Scientist: Our target is YigI, a bacterial medium/long-chain acyl-CoA thioesterase. The site is a stretch of strands and adjoining loops, and the binder is a helical minibinder of 64 residues.

Target: MTAFQVQDPDFEARVRKTFAGQPALGTLGITLAKVGPGTLELRMPYDAKFSQQNGFLHGGVVSAGLDTACGLASYTLMPATADILTVEFKINLLAPAKGQTFRFVGRVVKPGRTLVVSEGHAYASDDGREKLIATMSATMMTMLRQS

Starting binder: SFAEKVFKLDSPETEIPVLREVRQRFRDALEARRSGDAGGGAYFDDAQYEDIIAQLEAQIRELQ

The predicted pose of the binder on its target:
Amino acid sequence: MTAFQVQDPDFEARVRKTFAGQPALGTLGITLAKVGPGTLELRMPYDAKFSQQNGFLHGGVVSAGLDTACGLASYTLMPATADILTVEFKINLLAPAKGQTFRFVGRVVKPGRTLVVSEGHAYASDDGREKLIATMSATMMTMLRQS
Amino acid sequence: SFAEKVFKLDSPETEIPVLREVRQRFRDALEARRSGDAGGGAYFDDAQYEDIIAQLEAQIRELQ
Repeated sequence: MTAFQVQDPDFEARVRKTFAGQPALGTLGITLAKVGPGTLELRMPYDAKFSQQNGFLHGGVVSAGLDTACGLASYTLMPATADILTVEFKINLLAPAKGQTFRFVGRVVKPGRTLVVSEGHAYASDDGREKLIATMSATMMTMLRQS
Repeated sequence: SFAEKVFKLDSPETEIPVLREVRQRFRDALEARRSGDAGGGAYFDDAQYEDIIAQLEAQIRELQ
């Protein structure tokens, strides 16, 4: 595994502040479980309010979790003056999102100056068994704030 | 795919065309907003799009 270099030693505080500033994540019940250089893990309990017609977690909700995980994983490696912008992502829904809890794991694959590629993996925990339910490939752009 | 192009970036020769593609996507979004053709779909305001485009242009200049 490649060890990534962070540009801001306070990256974890910035990530947590950016996460907390997104009301949608609180509404979905998504919590921030782990933050590391180029890595991020989110967790979410199942809630029927966010299910699709067969009672599984909606694919759009899985997408929101993975986009957030990929974006904030990328953000851990960016300078303190940066904002993050999602350019695009592709999600592959591999299995029904069935279970009591979900994990969304983001990891930087290619840390570029302007464009960052991250990958995401979503897992459902069902009766103590964890299953990969989706993958994501995401391209993020580093936006530098002008002072 | 686009993601594969970004993953394989290893030189200015490969990076400049990809950055130009990203810039064009944002230029198209800005034009759609200005013409009213976005159908309420514009994600940013004009200044935000212009900033994104300018940062892409600066990165392209640096690589040339």

Colleague: The structures and outcomes we discuss are computed rather than measured, so they are plausible but unverified. Each candidate is compared with the baseline, the best design so far.

Scientist: Binder Phe44, in a loop, rests against target Leu85. If we introduce F44W, should we expect an improvement?

Colleague: No, expect no meaningful change, so Phe44 stays. Tryptophan meets the same leucine, and its larger ring seems to add nothing.

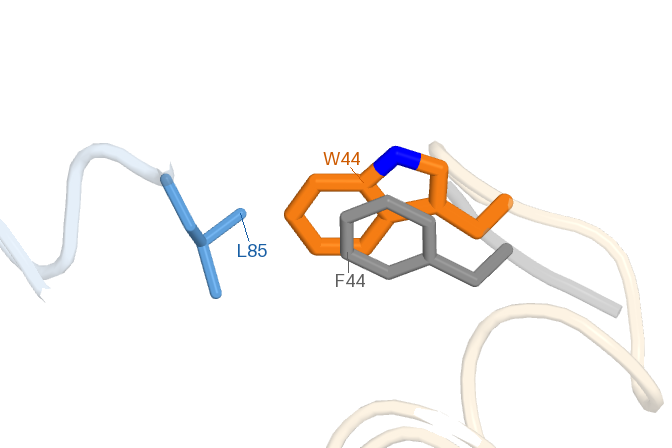
F44W beside target Leu85, with the old side chain gray, the new one orange and target residues blue. These views use one predicted model apiece and draw its polar contacts as dashes; the text goes by what most predictions agree on, which may be fewer bonds.

Scientist: Val22, on the binder's second helix, touches target Val87. Does V22I raise binding?

Colleague: It doesn't; predicted binding is flat, and Val22 stays. Isoleucine also reaches target Leu115, apparently to little effect.

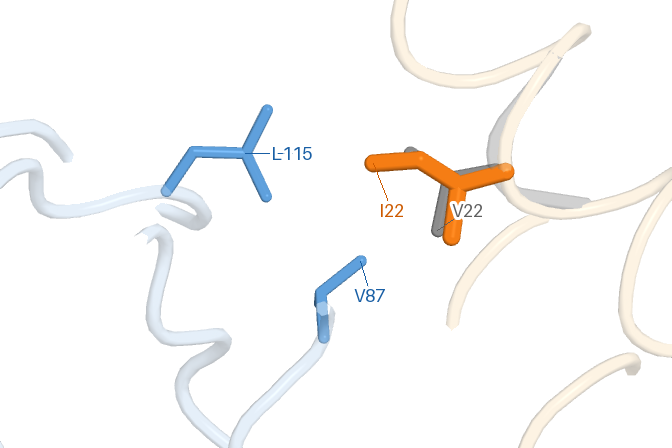
V22I with target Val87 and Leu115.

Scientist: Binder Leu9, in a loop, hydrogen-bonds through its backbone to target Lys110. Does L9S make a weaker binder?

Colleague: No, a stronger one is predicted, and it becomes the baseline. The backbone bond persists, binder Phe2 gains contacts with target Val87 and Glu88, and binder Ala3 meets target Val117, though binder Val6 leaves target Thr139. A small loop residue may let the first helix settle better.

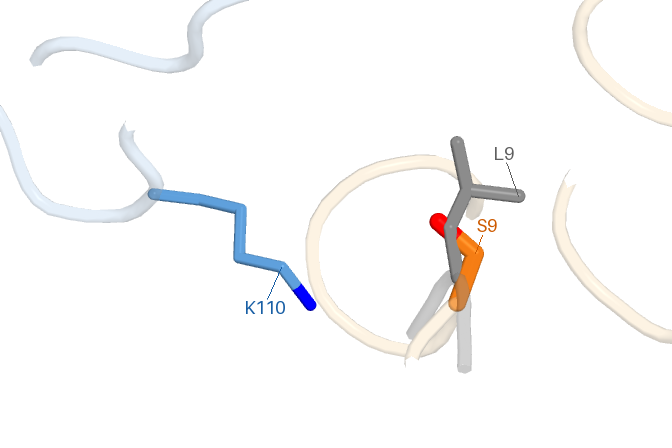
L9S with target Lys110.

Scientist: Given that backbone bond from Ser9, should the S9W candidate bind worse than the baseline?

Colleague: Yes, far worse in the prediction, with no reliable bound arrangement. The loop probably lacks room for so large a ring.

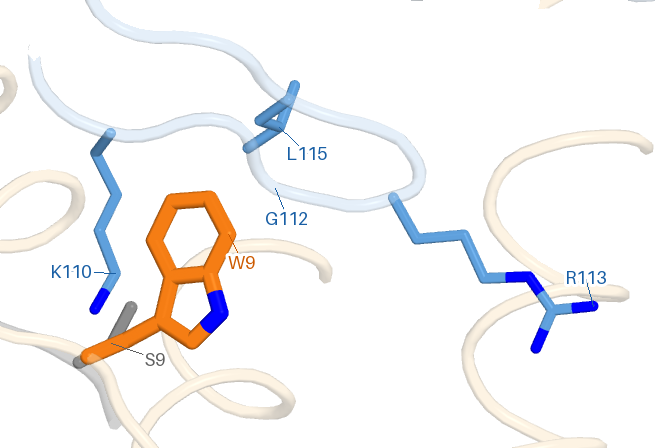
S9W with target Lys110, Gly112, Arg113 and Leu115.

Scientist: Binder Phe2 lies against target Val87, Glu88 and Thr139, and binder Phe7's backbone bonds to target Lys110. Rate F2K+F7W as positive, negative or null for affinity.

Colleague: Strongly negative, most likely. The binder cannot be placed with confidence. Charge at position 2 or bulk at 7 could be responsible.

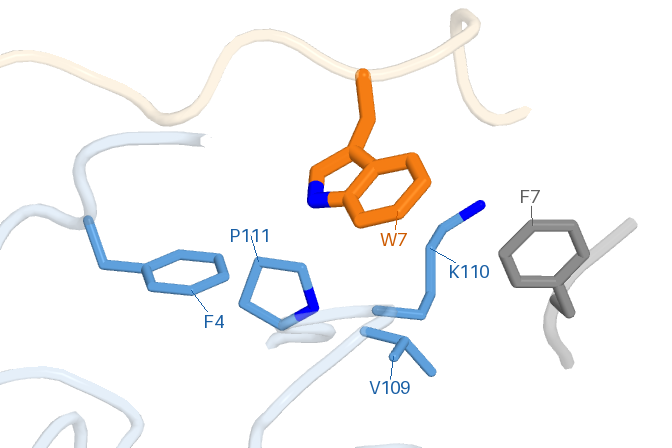
F7W, laid onto the earlier design's pose, with target Phe4, Val109, Lys110 and Pro111.

Scientist: Next to Phe2, binder Ala3 touches target Val117 and makes a backbone bond to target Thr139. Does F2W+A3N hurt binding?

Colleague: Yes, it is predicted to. Trp2 loses target Thr139, Asn3 trades target Val117 for Ser137 and the Ala138 backbone, and binder Arg25 loses its salt bridge to target Glu88. Either larger residue might displace the helix.

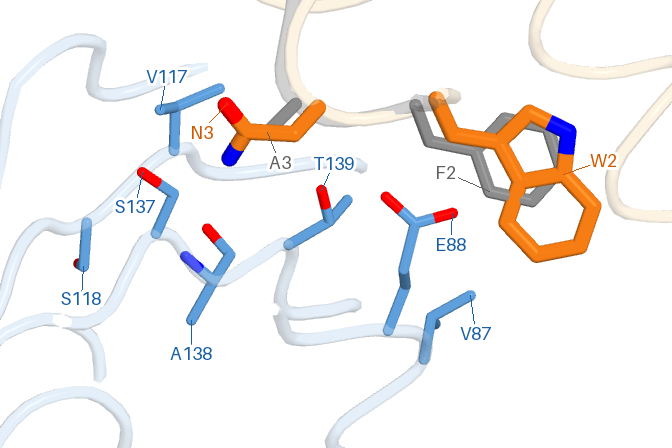
F2W+A3N with target Val87, Glu88, Val117, Ser137, Ala138 and Thr139.

Scientist: Binder Val22 now only grazes target Val87 and Leu115. Should we expect V22E to improve things?

Colleague: No, expect a steep decline, with no dependable pose. A carboxylate would probably give up water beside these hydrophobic residues without finding a partner.

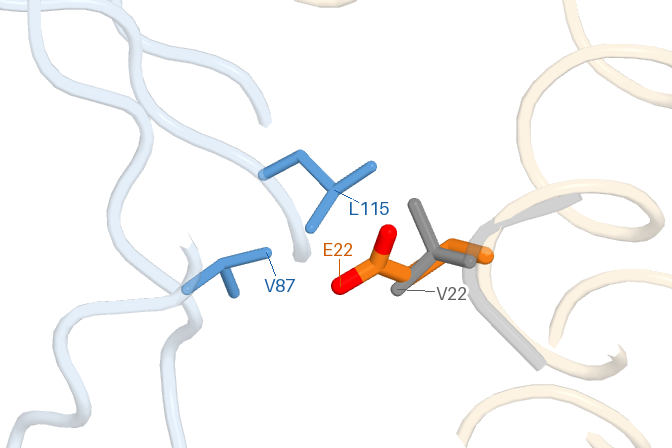
V22E with target Val87 and Leu115.

Scientist: Binder Tyr43, in a loop, has no lasting contact with the target. Say whether Y43R raises binding.

Colleague: It does in the prediction, and we carry it forward. Arginine hydrogen-bonds to the backbone of target Thr86, which its long, flexible side chain seems well suited to reach.

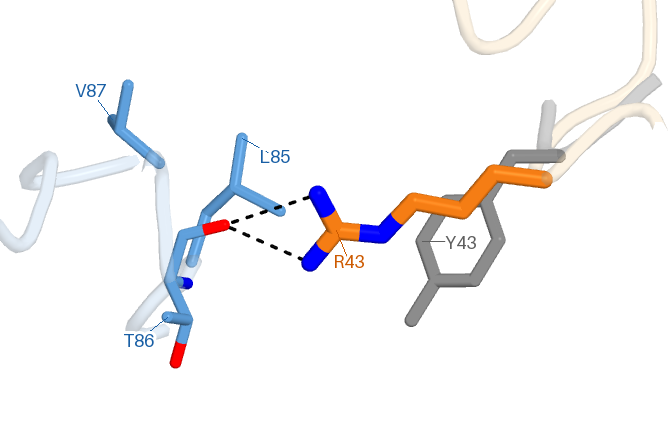
Y43R with target Leu85, Thr86 and Val87.

Scientist: Leu56, on the binder's third helix, sits against target Met141. Does L56Y weaken the binder?

Colleague: Yes, it is predicted to be much weaker, and no convincing complex emerges. A rigid ring with a polar tip may not fit where leucine does.

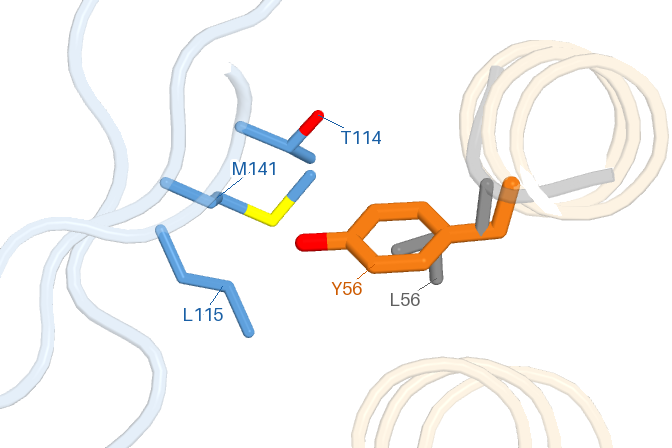
L56Y with target Thr114, Leu115 and Met141.

Scientist: Beside Leu56, binder Gln55 touches target Met143 and Leu144, hydrogen-bonding to the latter's backbone. Should Q55I+L56V bind worse than the baseline?

Colleague: Yes, worse is expected. Both new residues touch target Met141, and Ile55 keeps Met143 but loses Leu144. Binder Ile52 also leaves Met141. The missing hydrogen bond or the shorter valine could explain it.

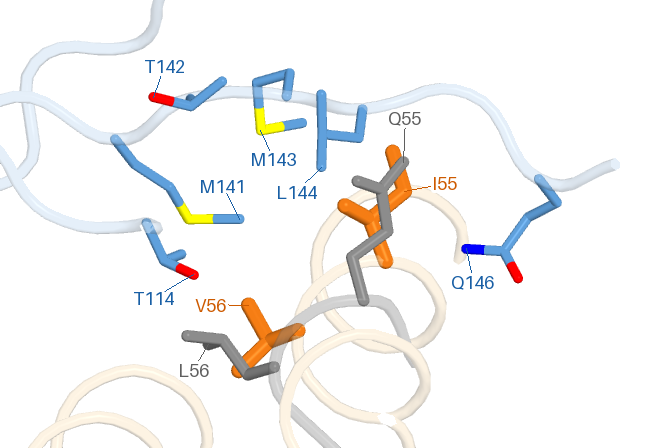
Q55I+L56V with target Met141, Thr142, Met143 and Leu144.

Scientist: Binder Arg43 holds the backbone of target Thr86. Is R43T positive, negative or null for affinity?

Colleague: Negative, most likely. Threonine makes no consistent contact, presumably because it is too short to span the gap.

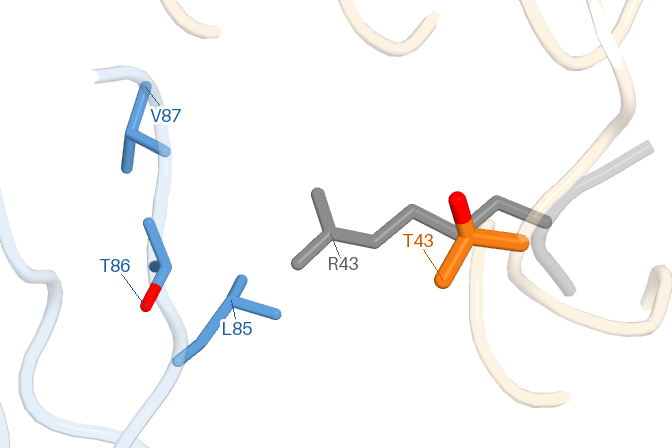
R43T with target Leu85, Thr86 and Val87.

Scientist: Binder Val6 nestles against target Leu115 and Val117, and binder Leu56 against target Met141. Does V6R+L56H hurt binding?

Colleague: Yes, a severe loss is predicted, leaving the pose uncertain. Both put polar groups against hydrophobic surface, so either could be at fault.

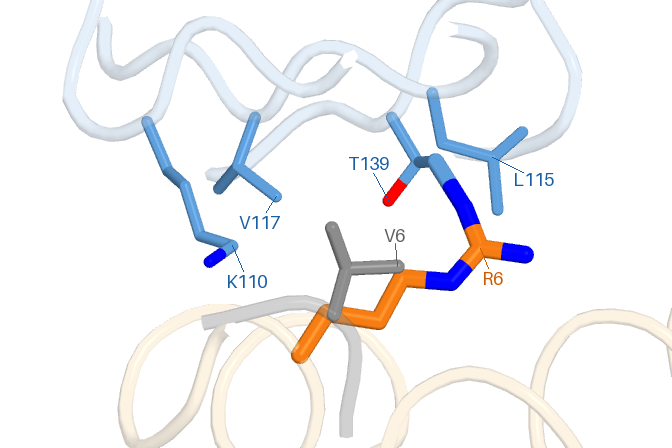
V6R with target Lys110, Leu115, Val117 and Thr139.

Scientist: Asp51, on the binder's third helix, hydrogen-bonds to target Gln146. If we introduce D51N, should the binder improve?

Colleague: No, expect a decline. Asparagine keeps that bond, so the contacts don't explain the result.

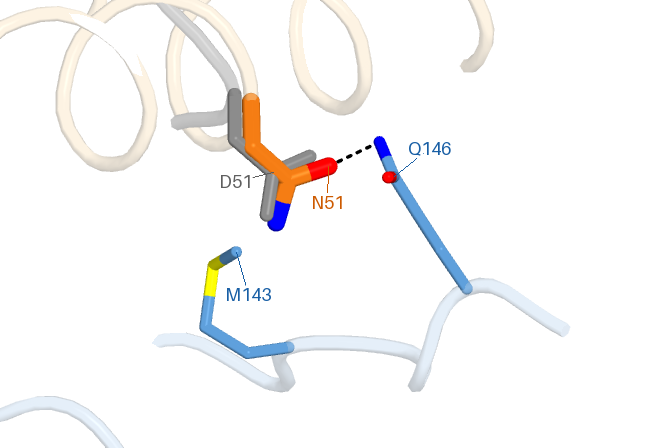
D51N with target Met143 and Gln146.

Scientist: Leu19, on the binder's second helix, leans on target Thr114 and Leu115, and binder Phe44 on target Leu85. Tell me whether L19Y+F44L raises binding.

Colleague: It doesn't; it lowers predicted binding sharply. Tyr19 keeps both neighbours, while Leu44 no longer holds Leu85. Uncovering that leucine may be costly, as may crowding by the tyrosine.

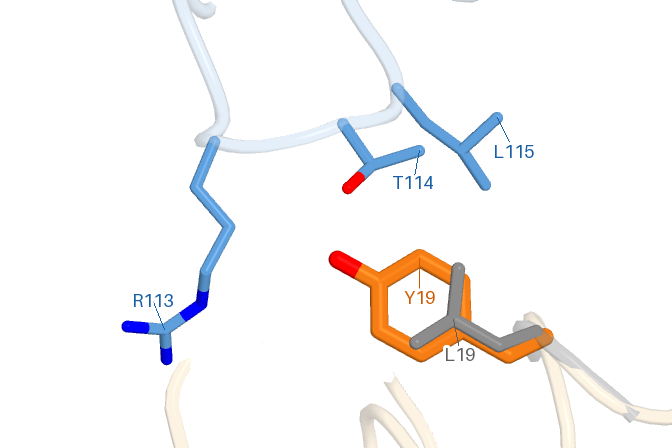
L19Y with target Arg113, Thr114 and Leu115.

Scientist: Binder Phe2 covers target Val87, Glu88 and Thr139, with a backbone bond to Glu88. Does F2H make a weaker binder?

Colleague: Yes, far weaker by prediction. Histidine keeps the Glu88 contacts but loses Val87 and Thr139, which suggests this position needs a hydrophobic side chain.

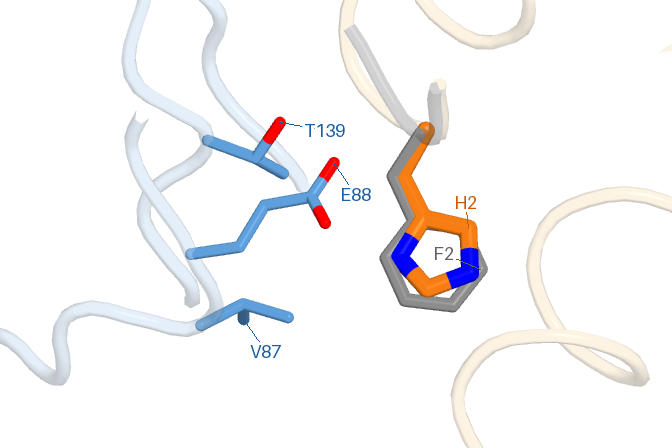
F2H with target Val87, Glu88 and Thr139.

Scientist: Binder Phe7 touches target Val109 and bonds through its backbone to Lys110, while binder Arg43 reaches target Thr86. Should F7Y+R43W bind worse than the baseline?

Colleague: Yes, that is the expectation. Tyr7 keeps the backbone bond but loses Val109, and Trp43 finds no stable partner. Losing the arginine plausibly contributes, as with R43T, though the tyrosine may too.

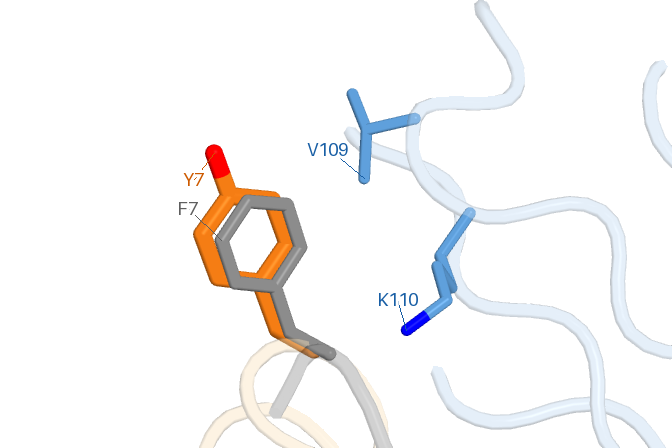
F7Y with target Val109 and Lys110.

Scientist: Starting from those same Phe7 contacts, how would you rate F7L for affinity?

Colleague: Positive, most likely, and it joins the baseline. Leucine loses the backbone bond but touches both target Val109 and Val117. Its branched shape may fit these valines better than a flat ring.

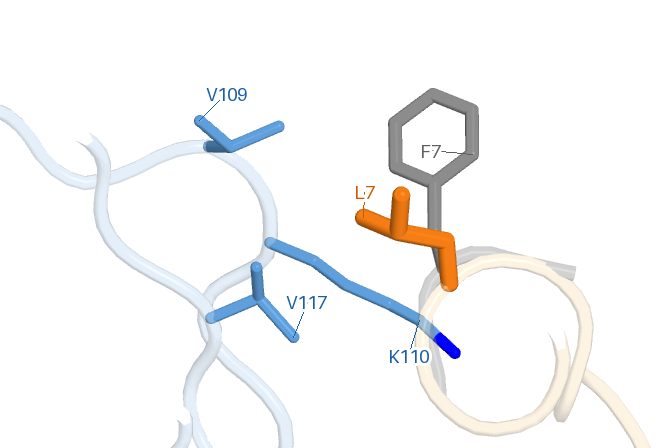
F7L with target Val109, Lys110 and Val117.

Scientist: Binder Phe2 now touches only target Glu88. Gln59, on the binder's third helix, rests on target Thr114 and hydrogen-bonds to it and Arg113. Does F2L+Q59R hurt binding?

Colleague: No, it is predicted to help, and both substitutions are kept. Leu2 contacts target Val87, Glu88 and Thr139 and restores the backbone bond to Glu88, while binder Ala3 and Leu7 gain contacts. Arg59 lies against target Arg113 despite their like charges. A better seated first helix is a plausible cause, but neither substitution is assessed alone.

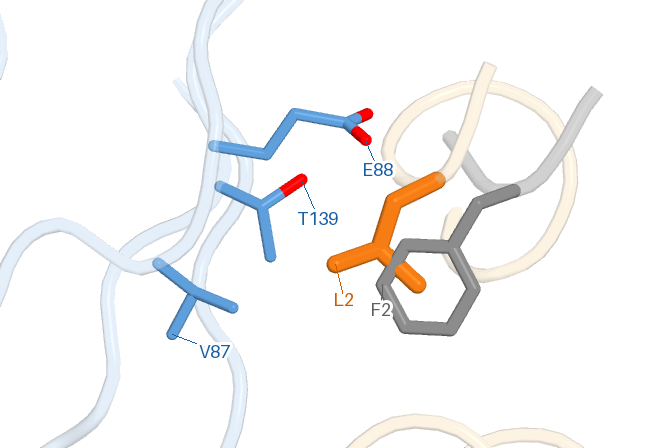
F2L with target Val87, Glu88 and Thr139.

Scientist: Ser1, at the binder's tip, just brushes target Glu88. Should we expect an improvement from S1G?

Colleague: No, expect no meaningful change, so Ser1 stays. Glycine's contact is equally faint, and binder Leu7 loses its contact with target Lys110 at no evident cost.

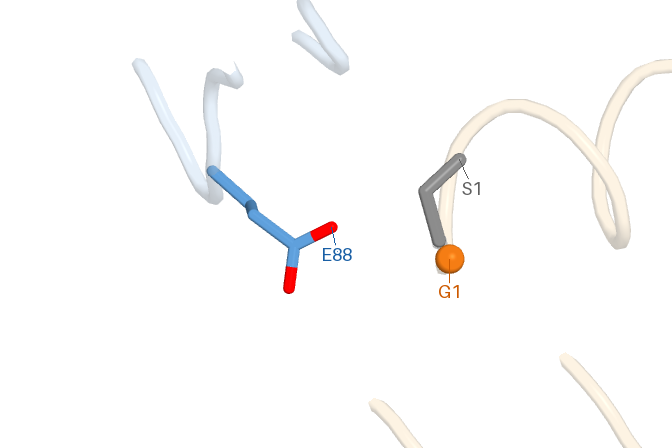
S1G with target Glu88.

Scientist: Which design comes out best overall?

Colleague: The one carrying F2L+F7L+L9S+Y43R+Q59R. It is predicted to bind far better than the start, with a confidently modelled interface.

Its sequence: SLAEKVLKSDSPETEIPVLREVRQRFRDALEARRSGDAGGGARFDDAQYEDIIAQLEARIRELQ

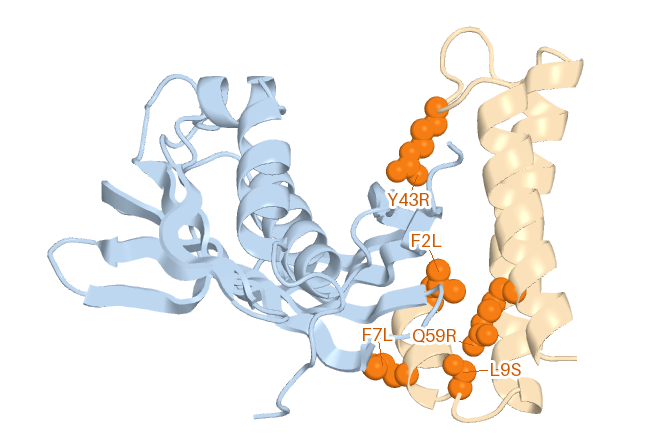
The final complex, with the target pale blue, the binder pale orange and side chains that differ from the start as orange spheres.

Scientist: So what does this target want from a binder?

Colleague: The predictions favor modestly sized hydrophobic side chains against the strands. On the binder's first helix, Leu2 covers target Val87 and Thr139, while Ala3, Val6 and Leu7 share the patch formed by target Val109, Leu115 and Val117. Binder Leu19, Phe44 and Leu56 cover target Leu115, Leu85 and Met141, respectively.

Around that core, they favor a small serine at binder position 9, aspartate at 51, and Arg43 and Gln55 to reach the target's backbone. Binder Asp10, Arg25 and Glu62 form salt bridges with target Lys110, Glu88 and Arg113, though no substitution probes them.

They argue against polar residues at binder position 2, a negative charge at 22, large rings at 9 and 56, and giving up the arginine at 43.